# Mutating a minibinder against an IclR family transcriptional regulator

The surface that this 65-residue minibinder covers on its target, an IclR family transcriptional regulator, combines a helical face with neighboring β-strands. All structures and binding effects described here are computed, not measured.

Target sequence: MARDPLAEGDEPDPQRVLDALCDDDCRAIVRTLDGAMTASDISEACEIPLSTTYRKLDTMTEATLLEELTEIRADGRHTARYRLDFDSVTVSITEDRRLDLTISRPTRTADERLAALWSDVRREV

Starting binder, the first lead: DDDDDDDSVIIFIVNLSDSSRRLAELLAELAKLASPPVQFVIKPKGGHFRVTLRADGRVLEIILP

Mutations always refer to the binder, and each mutant is built from the current lead.

## 1. D18K+P36D+I42T+P44M

The model suggests that D18K+P36D+I42T+P44M loosens binding, and the mutant has no reliable pose. In the lead, binder I42 packs against target L21, and binder P44 against target V30 and F86. Disturbing these nonpolar contacts may outweigh relieving the repulsion between binder D18 and target D24.

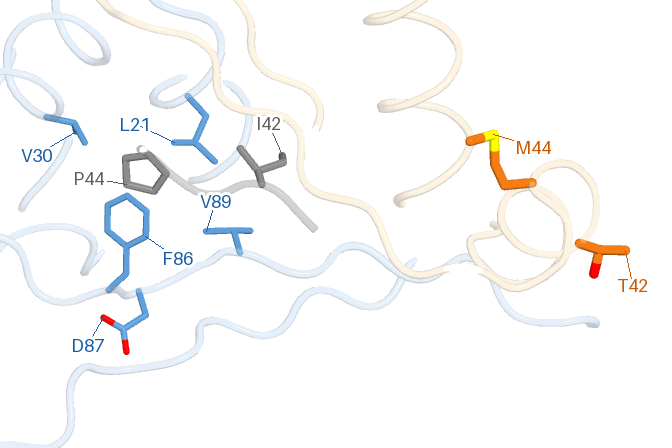
I42T and P44M overlaid on the earlier pose near target L21, V30 and F86, with old side chains gray, new ones orange and target residues blue. Each close-up shows one of several predicted models, with close polar atoms joined by dashes; a bond that most other predictions lack is treated as absent in the text.

## 2. A31M+S35P

If A31M+S35P is introduced, predicted binding stays about the same, and the lead stands. Binder A31 only grazes target I93, and loop residue S35 has no steady partner. The mutant's placement is uncertain, so its contacts cannot be read.

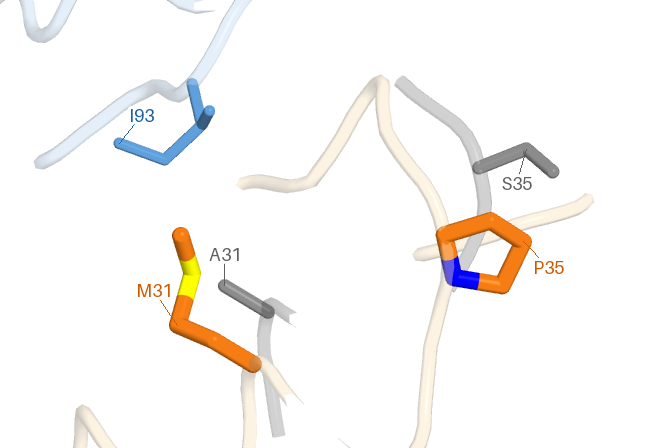
A31M and S35P, shown with target I93.

## 3. L23Y+P36F+V38I+F40L

In the L23Y+P36F+V38I+F40L mutant, the predicted interaction is weakened, with no dependable pose. The original binder residues all touch the target: L23 and P36 pack against its C22 and E95, while V38 and F40 form backbone hydrogen bonds with its I93 and V91. No single mutation can be blamed.

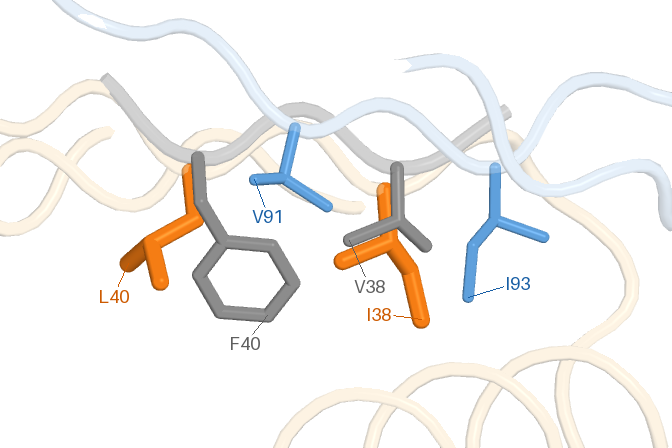
F40L and V38I beside target V91 and I93.

## 4. A24R+F40L+H48Y

Engineered into the current lead, A24R+F40L+H48Y is predicted to tighten binding and is carried forward. On the binder helix, R24 packs against target C22, which alanine scarcely reached, and L27 gains contact with target L18. Binder L40 keeps the backbone bond to target V91, while Y48, like the histidine, only brushes target R31. Better helix packing may explain the gain.

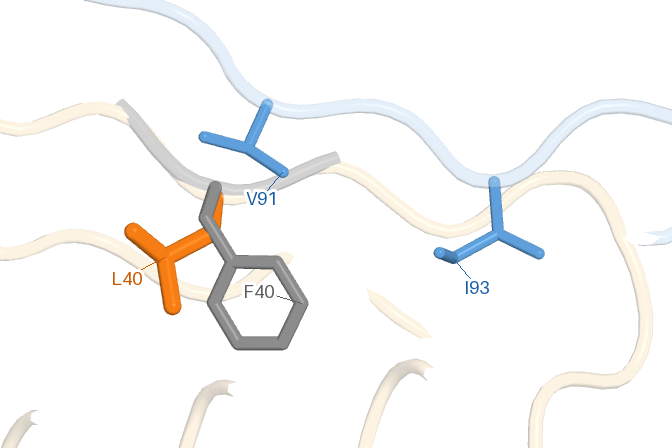
F40L beside target V91 and I93.

## 5. A31M+V38A

The next mutant, A31M+V38A, is a tighter binder in the model and becomes the lead. Binder M31 extends its flexible, nonpolar side chain to target I93 and L99 and gains a backbone hydrogen bond to target R97. Binder A38 gives up packing on target I93 but keeps their backbone bond. A31M brought no gain in mutant 2, so its value may depend on the surrounding residues.

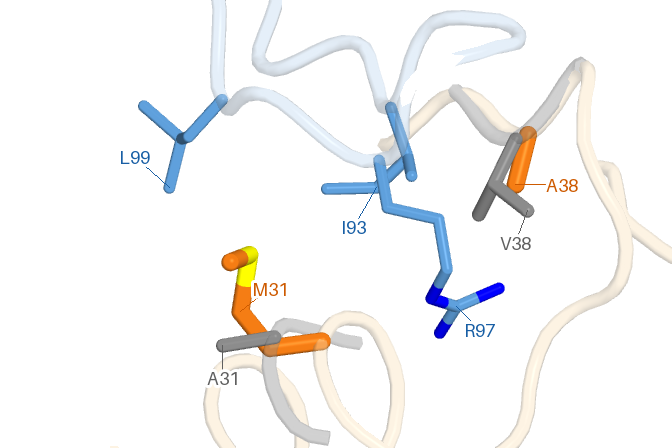
V38A and A31M near target I93, R97 and L99.

## 6. D6P

The modeled complex suggests that D6P leaves binding essentially unchanged, and it is not retained. Neither residue at this loop position makes steady contact with the target.

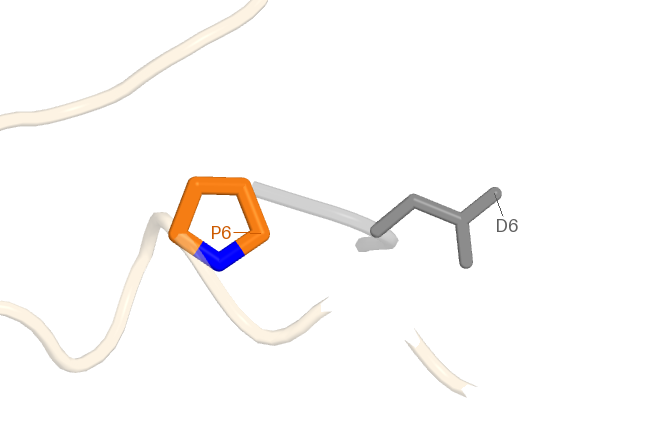
D6P, with the old binder overlaid on the new pose and no target residue close enough to draw.

## 7. L16E

If L16E is made, the binder is predicted to bind better, and the mutation is kept. Leucine on the binder helix merely skims target D24 and R31, whereas glutamate forms a salt bridge with that arginine. Charge pairing is the likely benefit, despite a lost hydrogen bond from binder S20 to the backbone of target D24.

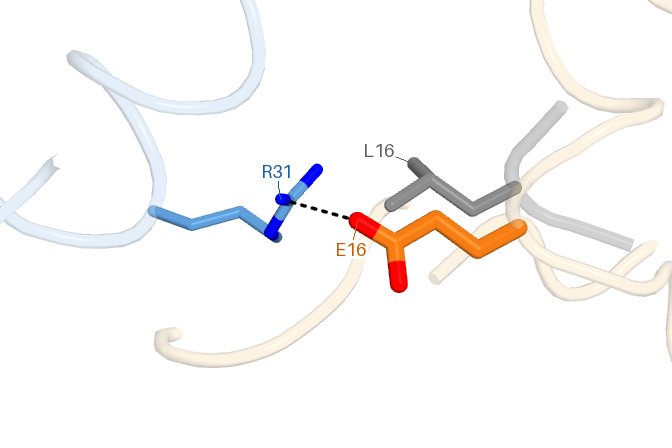
L16E beside target R31.

## 8. E16W+R24L+V41M+K43R

In the E16W+R24L+V41M+K43R mutant, the predicted interaction is greatly weakened, and no credible pose emerges. Tryptophan cannot form the salt bridge to target R31, a plausible cost. The other mutations alter residues that pack against target C22, T90 and S88.

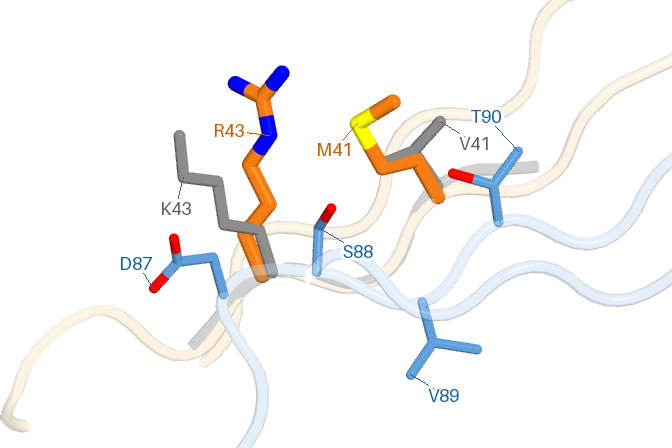
V41M and K43R along target D87 to T90.

## 9. R24Y+L27A+M31H+K43R

Introduced into the current lead, R24Y+L27A+M31H+K43R sharply loosens predicted binding. Binder Y24, H31 and R43 keep their predecessors' partners, but A27 loses contact with target L18. That missing hydrophobic packing may contribute, as may placing a more polar histidine against target I93 and L99.

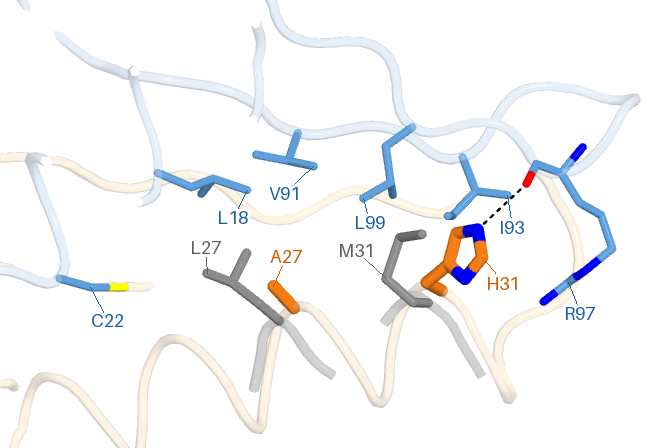
M31H and L27A with target L18, V91, I93 and L99.

## 10. S19A

The S19A mutant is modeled as a tighter binder and takes the lead. Both residues hardly touch target R27, so the effect appears indirect, perhaps reflecting alanine's preference for helices. Binder L64 gains packing against target R27, and the backbone hydrogen bond of binder P65 moves from target R31 to R27.

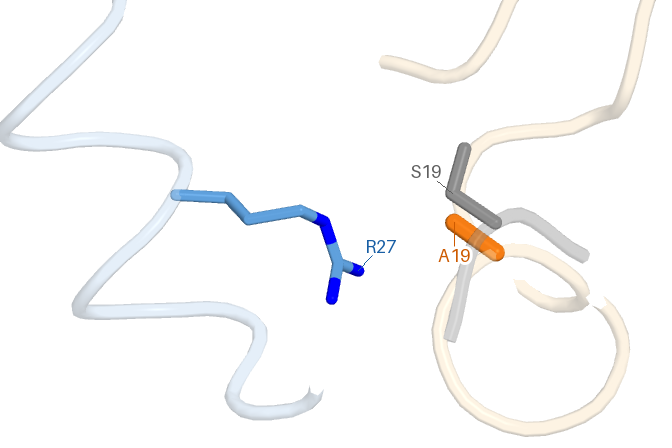
S19A near target R27.

## 11. S35P+K43E+I62L

The model suggests that S35P+K43E+I62L has little effect on binding, so the lead is unchanged. Binder E43 only grazes target D87 and S88, where lysine packed against the serine. Binder P35 brushes target R97, and position 62 stays off the interface.

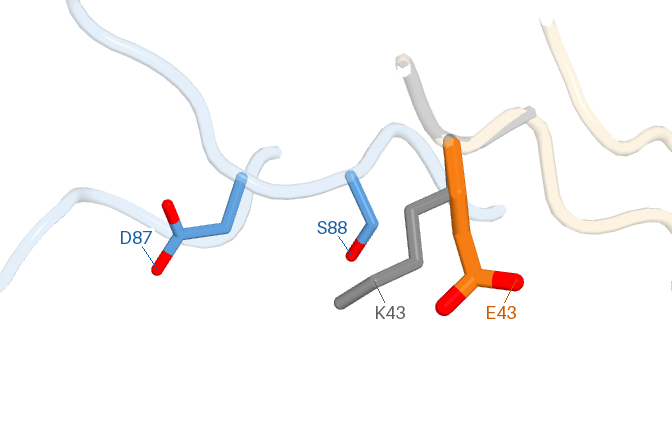
K43E beside target D87 and S88.

## 12. L23V+P36M+V41Y+I42R

If L23V+P36M+V41Y+I42R is introduced, predicted binding is far worse, and the pose is unreliable. Binder L23 and I42 both pack against target L21 in the lead. Shortening one and charging the other probably spoils this hydrophobic contact, though the other two mutations may contribute.

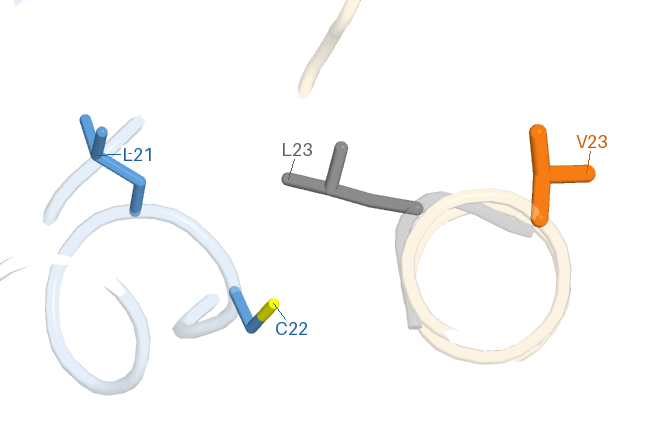
L23V overlaid on the earlier pose beside target L21 and C22.

## 13. K32R+L33A+S35P+P37H

In the K32R+L33A+S35P+P37H mutant, the predicted interaction is strengthened, and all four mutations are retained. Binder positions 32 and 33 still only skim target R97, P35 has no steady partner, and H37 lightly touches target I93 and E95. These contacts do not explain the gain.

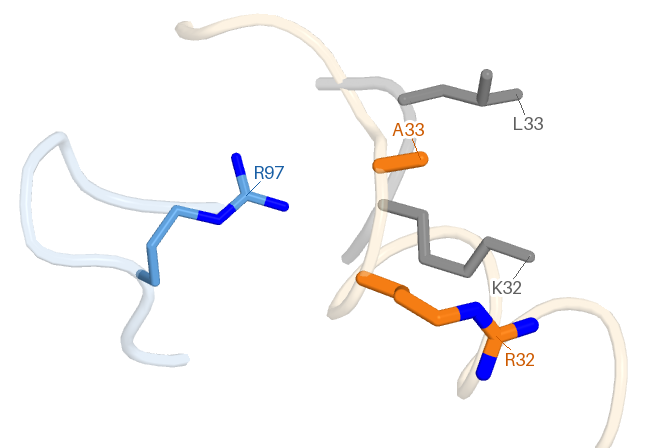
K32R and L33A near target R97.

## 14. E16M+A38I+Y48K+F49A

Built into the current lead, E16M+A38I+Y48K+F49A greatly loosens predicted binding and leaves the placement uncertain. It removes both the salt bridge to target R31 and the binder's F49 ring, which lies against target R27, V30 and R31. Either loss could be costly.

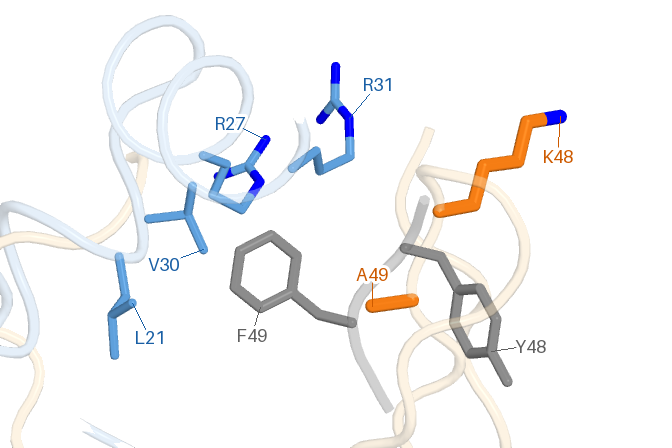
F49A and Y48K overlaid on the earlier pose near target R27, V30 and R31.

## 15. I11T

The I11T mutant is about as tight a binder as the current lead in the model and is not adopted. Neither side chain at this strand position steadily contacts the target.

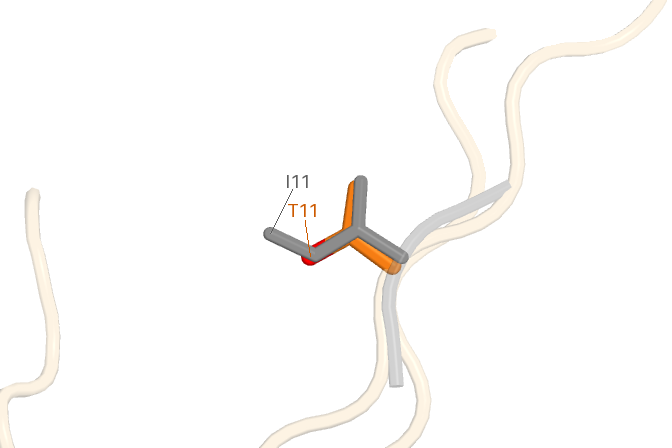
I11T, with no target residue close enough to draw.

## 16. L27I+F49L

The modeled complex suggests that L27I+F49L loosens binding severely. Binder I27 still packs against target L18, but L49 reaches only target R27, losing V30 and R31. Binder P44 also loses target V30. The broad aromatic ring therefore seems important, although F49L is not tested alone.

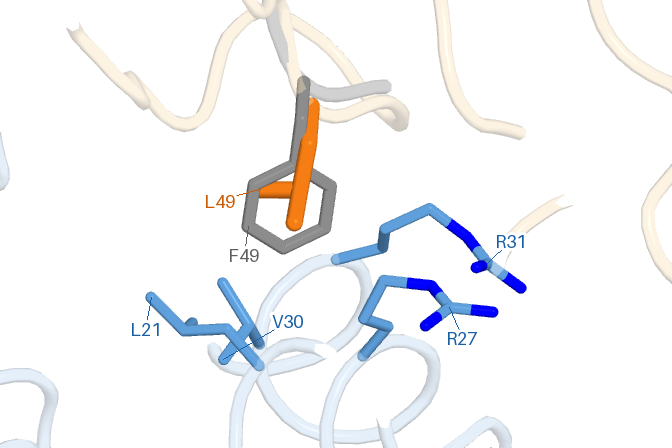
F49L with target L21, R27, V30 and R31.

## 17. S20R+L30W+V41Y+K43N

If S20R+L30W+V41Y+K43N is made, the binder is expected to bind far worse, with no trustworthy pose. In the lead, binder S20 hydrogen-bonds to target C22, D24 and R27, and binder L30 fits against target V91 and I93. Much larger side chains may crowd both sites.

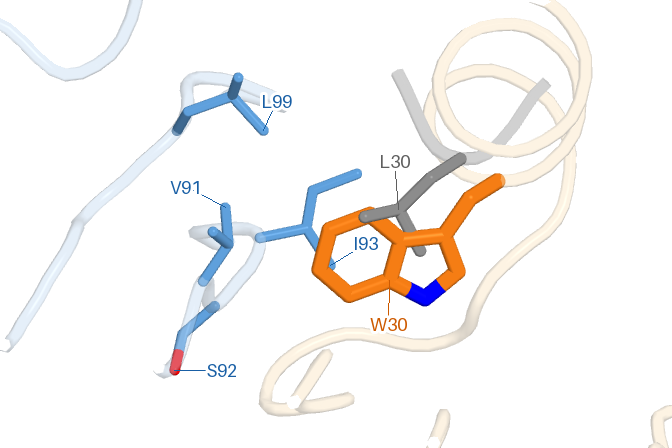
L30W near target V91, S92, I93 and L99.

## 18. F12E+P65Q

In the F12E+P65Q mutant, the predicted interaction is strengthened, making it the lead. Neither new residue steadily touches the target, and the backbone bond from position 65 to target R27 disappears. Binder E16, however, adds a salt bridge to target R27 and packing against target R31. This indirect gain may outweigh its new proximity to acidic target D24.

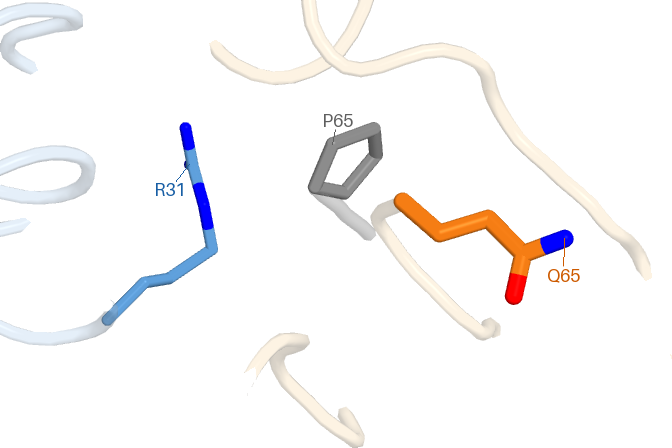
P65Q, shown with target R31.

## 19. A19I+A38Q

Engineered into the current lead, A19I+A38Q greatly loosens predicted binding, and the pose is unresolved. The binder's alanines sit close to target R27 and the V91 to I93 strand, respectively, with only light contact. There may be too little room for larger side chains.

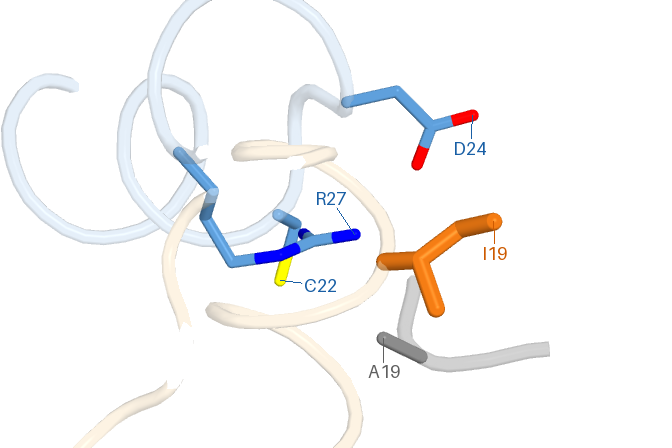
A19I overlaid on the earlier pose near target C22, D24 and R27.

## The final design and what the target favors

Mutant 18 is the best design overall, with a confidently modeled interface and far better predicted binding than the start. It combines the mutations of mutants 4, 5, 7, 10, 13 and 18.

Final binder: DDDDDDDSVIIEIVNESDASRRLRELLAELMRAAPPHAQLVIKPKGGYFRVTLRADGRVLEIILQ

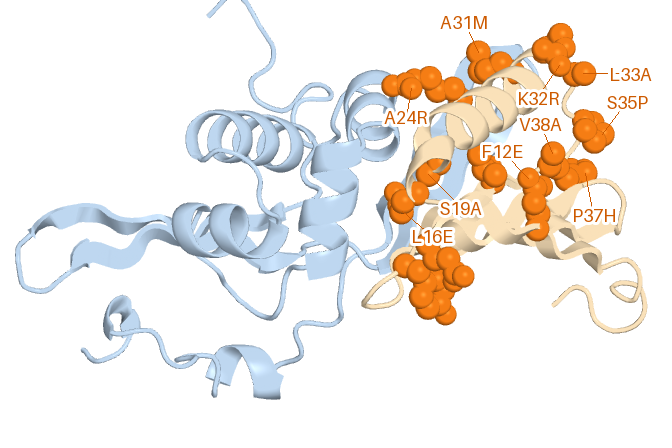
The final complex, with the target pale blue, the binder pale orange and side chains that differ from the start as orange spheres.

The predictions favor a binder strand that pairs with the target's, through backbone bonds from L40 and I42 to target V91 and V89. Nonpolar side chains surround this pairing: binder I42 on target L21, P44 on target V30 and F86, and aromatic F49 across target R27, V30 and R31. The binder helix adds L23 and R24 on target C22, L27 on target L18 and V91, L30 on target V91 and I93, and M31 on target I93 and L99.

At the target's charged patch, the predictions favor glutamate at binder position 16 to pair with R27 and R31, a small hydrogen-bonding serine at 20, and alanine at 19. They disfavor shrinking binder residues 27 or 49, placing polar or charged groups at 42, and adding bulk at 19, 20, 30 or 38. These cautions come from combined mutations, so they are less certain than the individual gains predicted for L16E and S19A.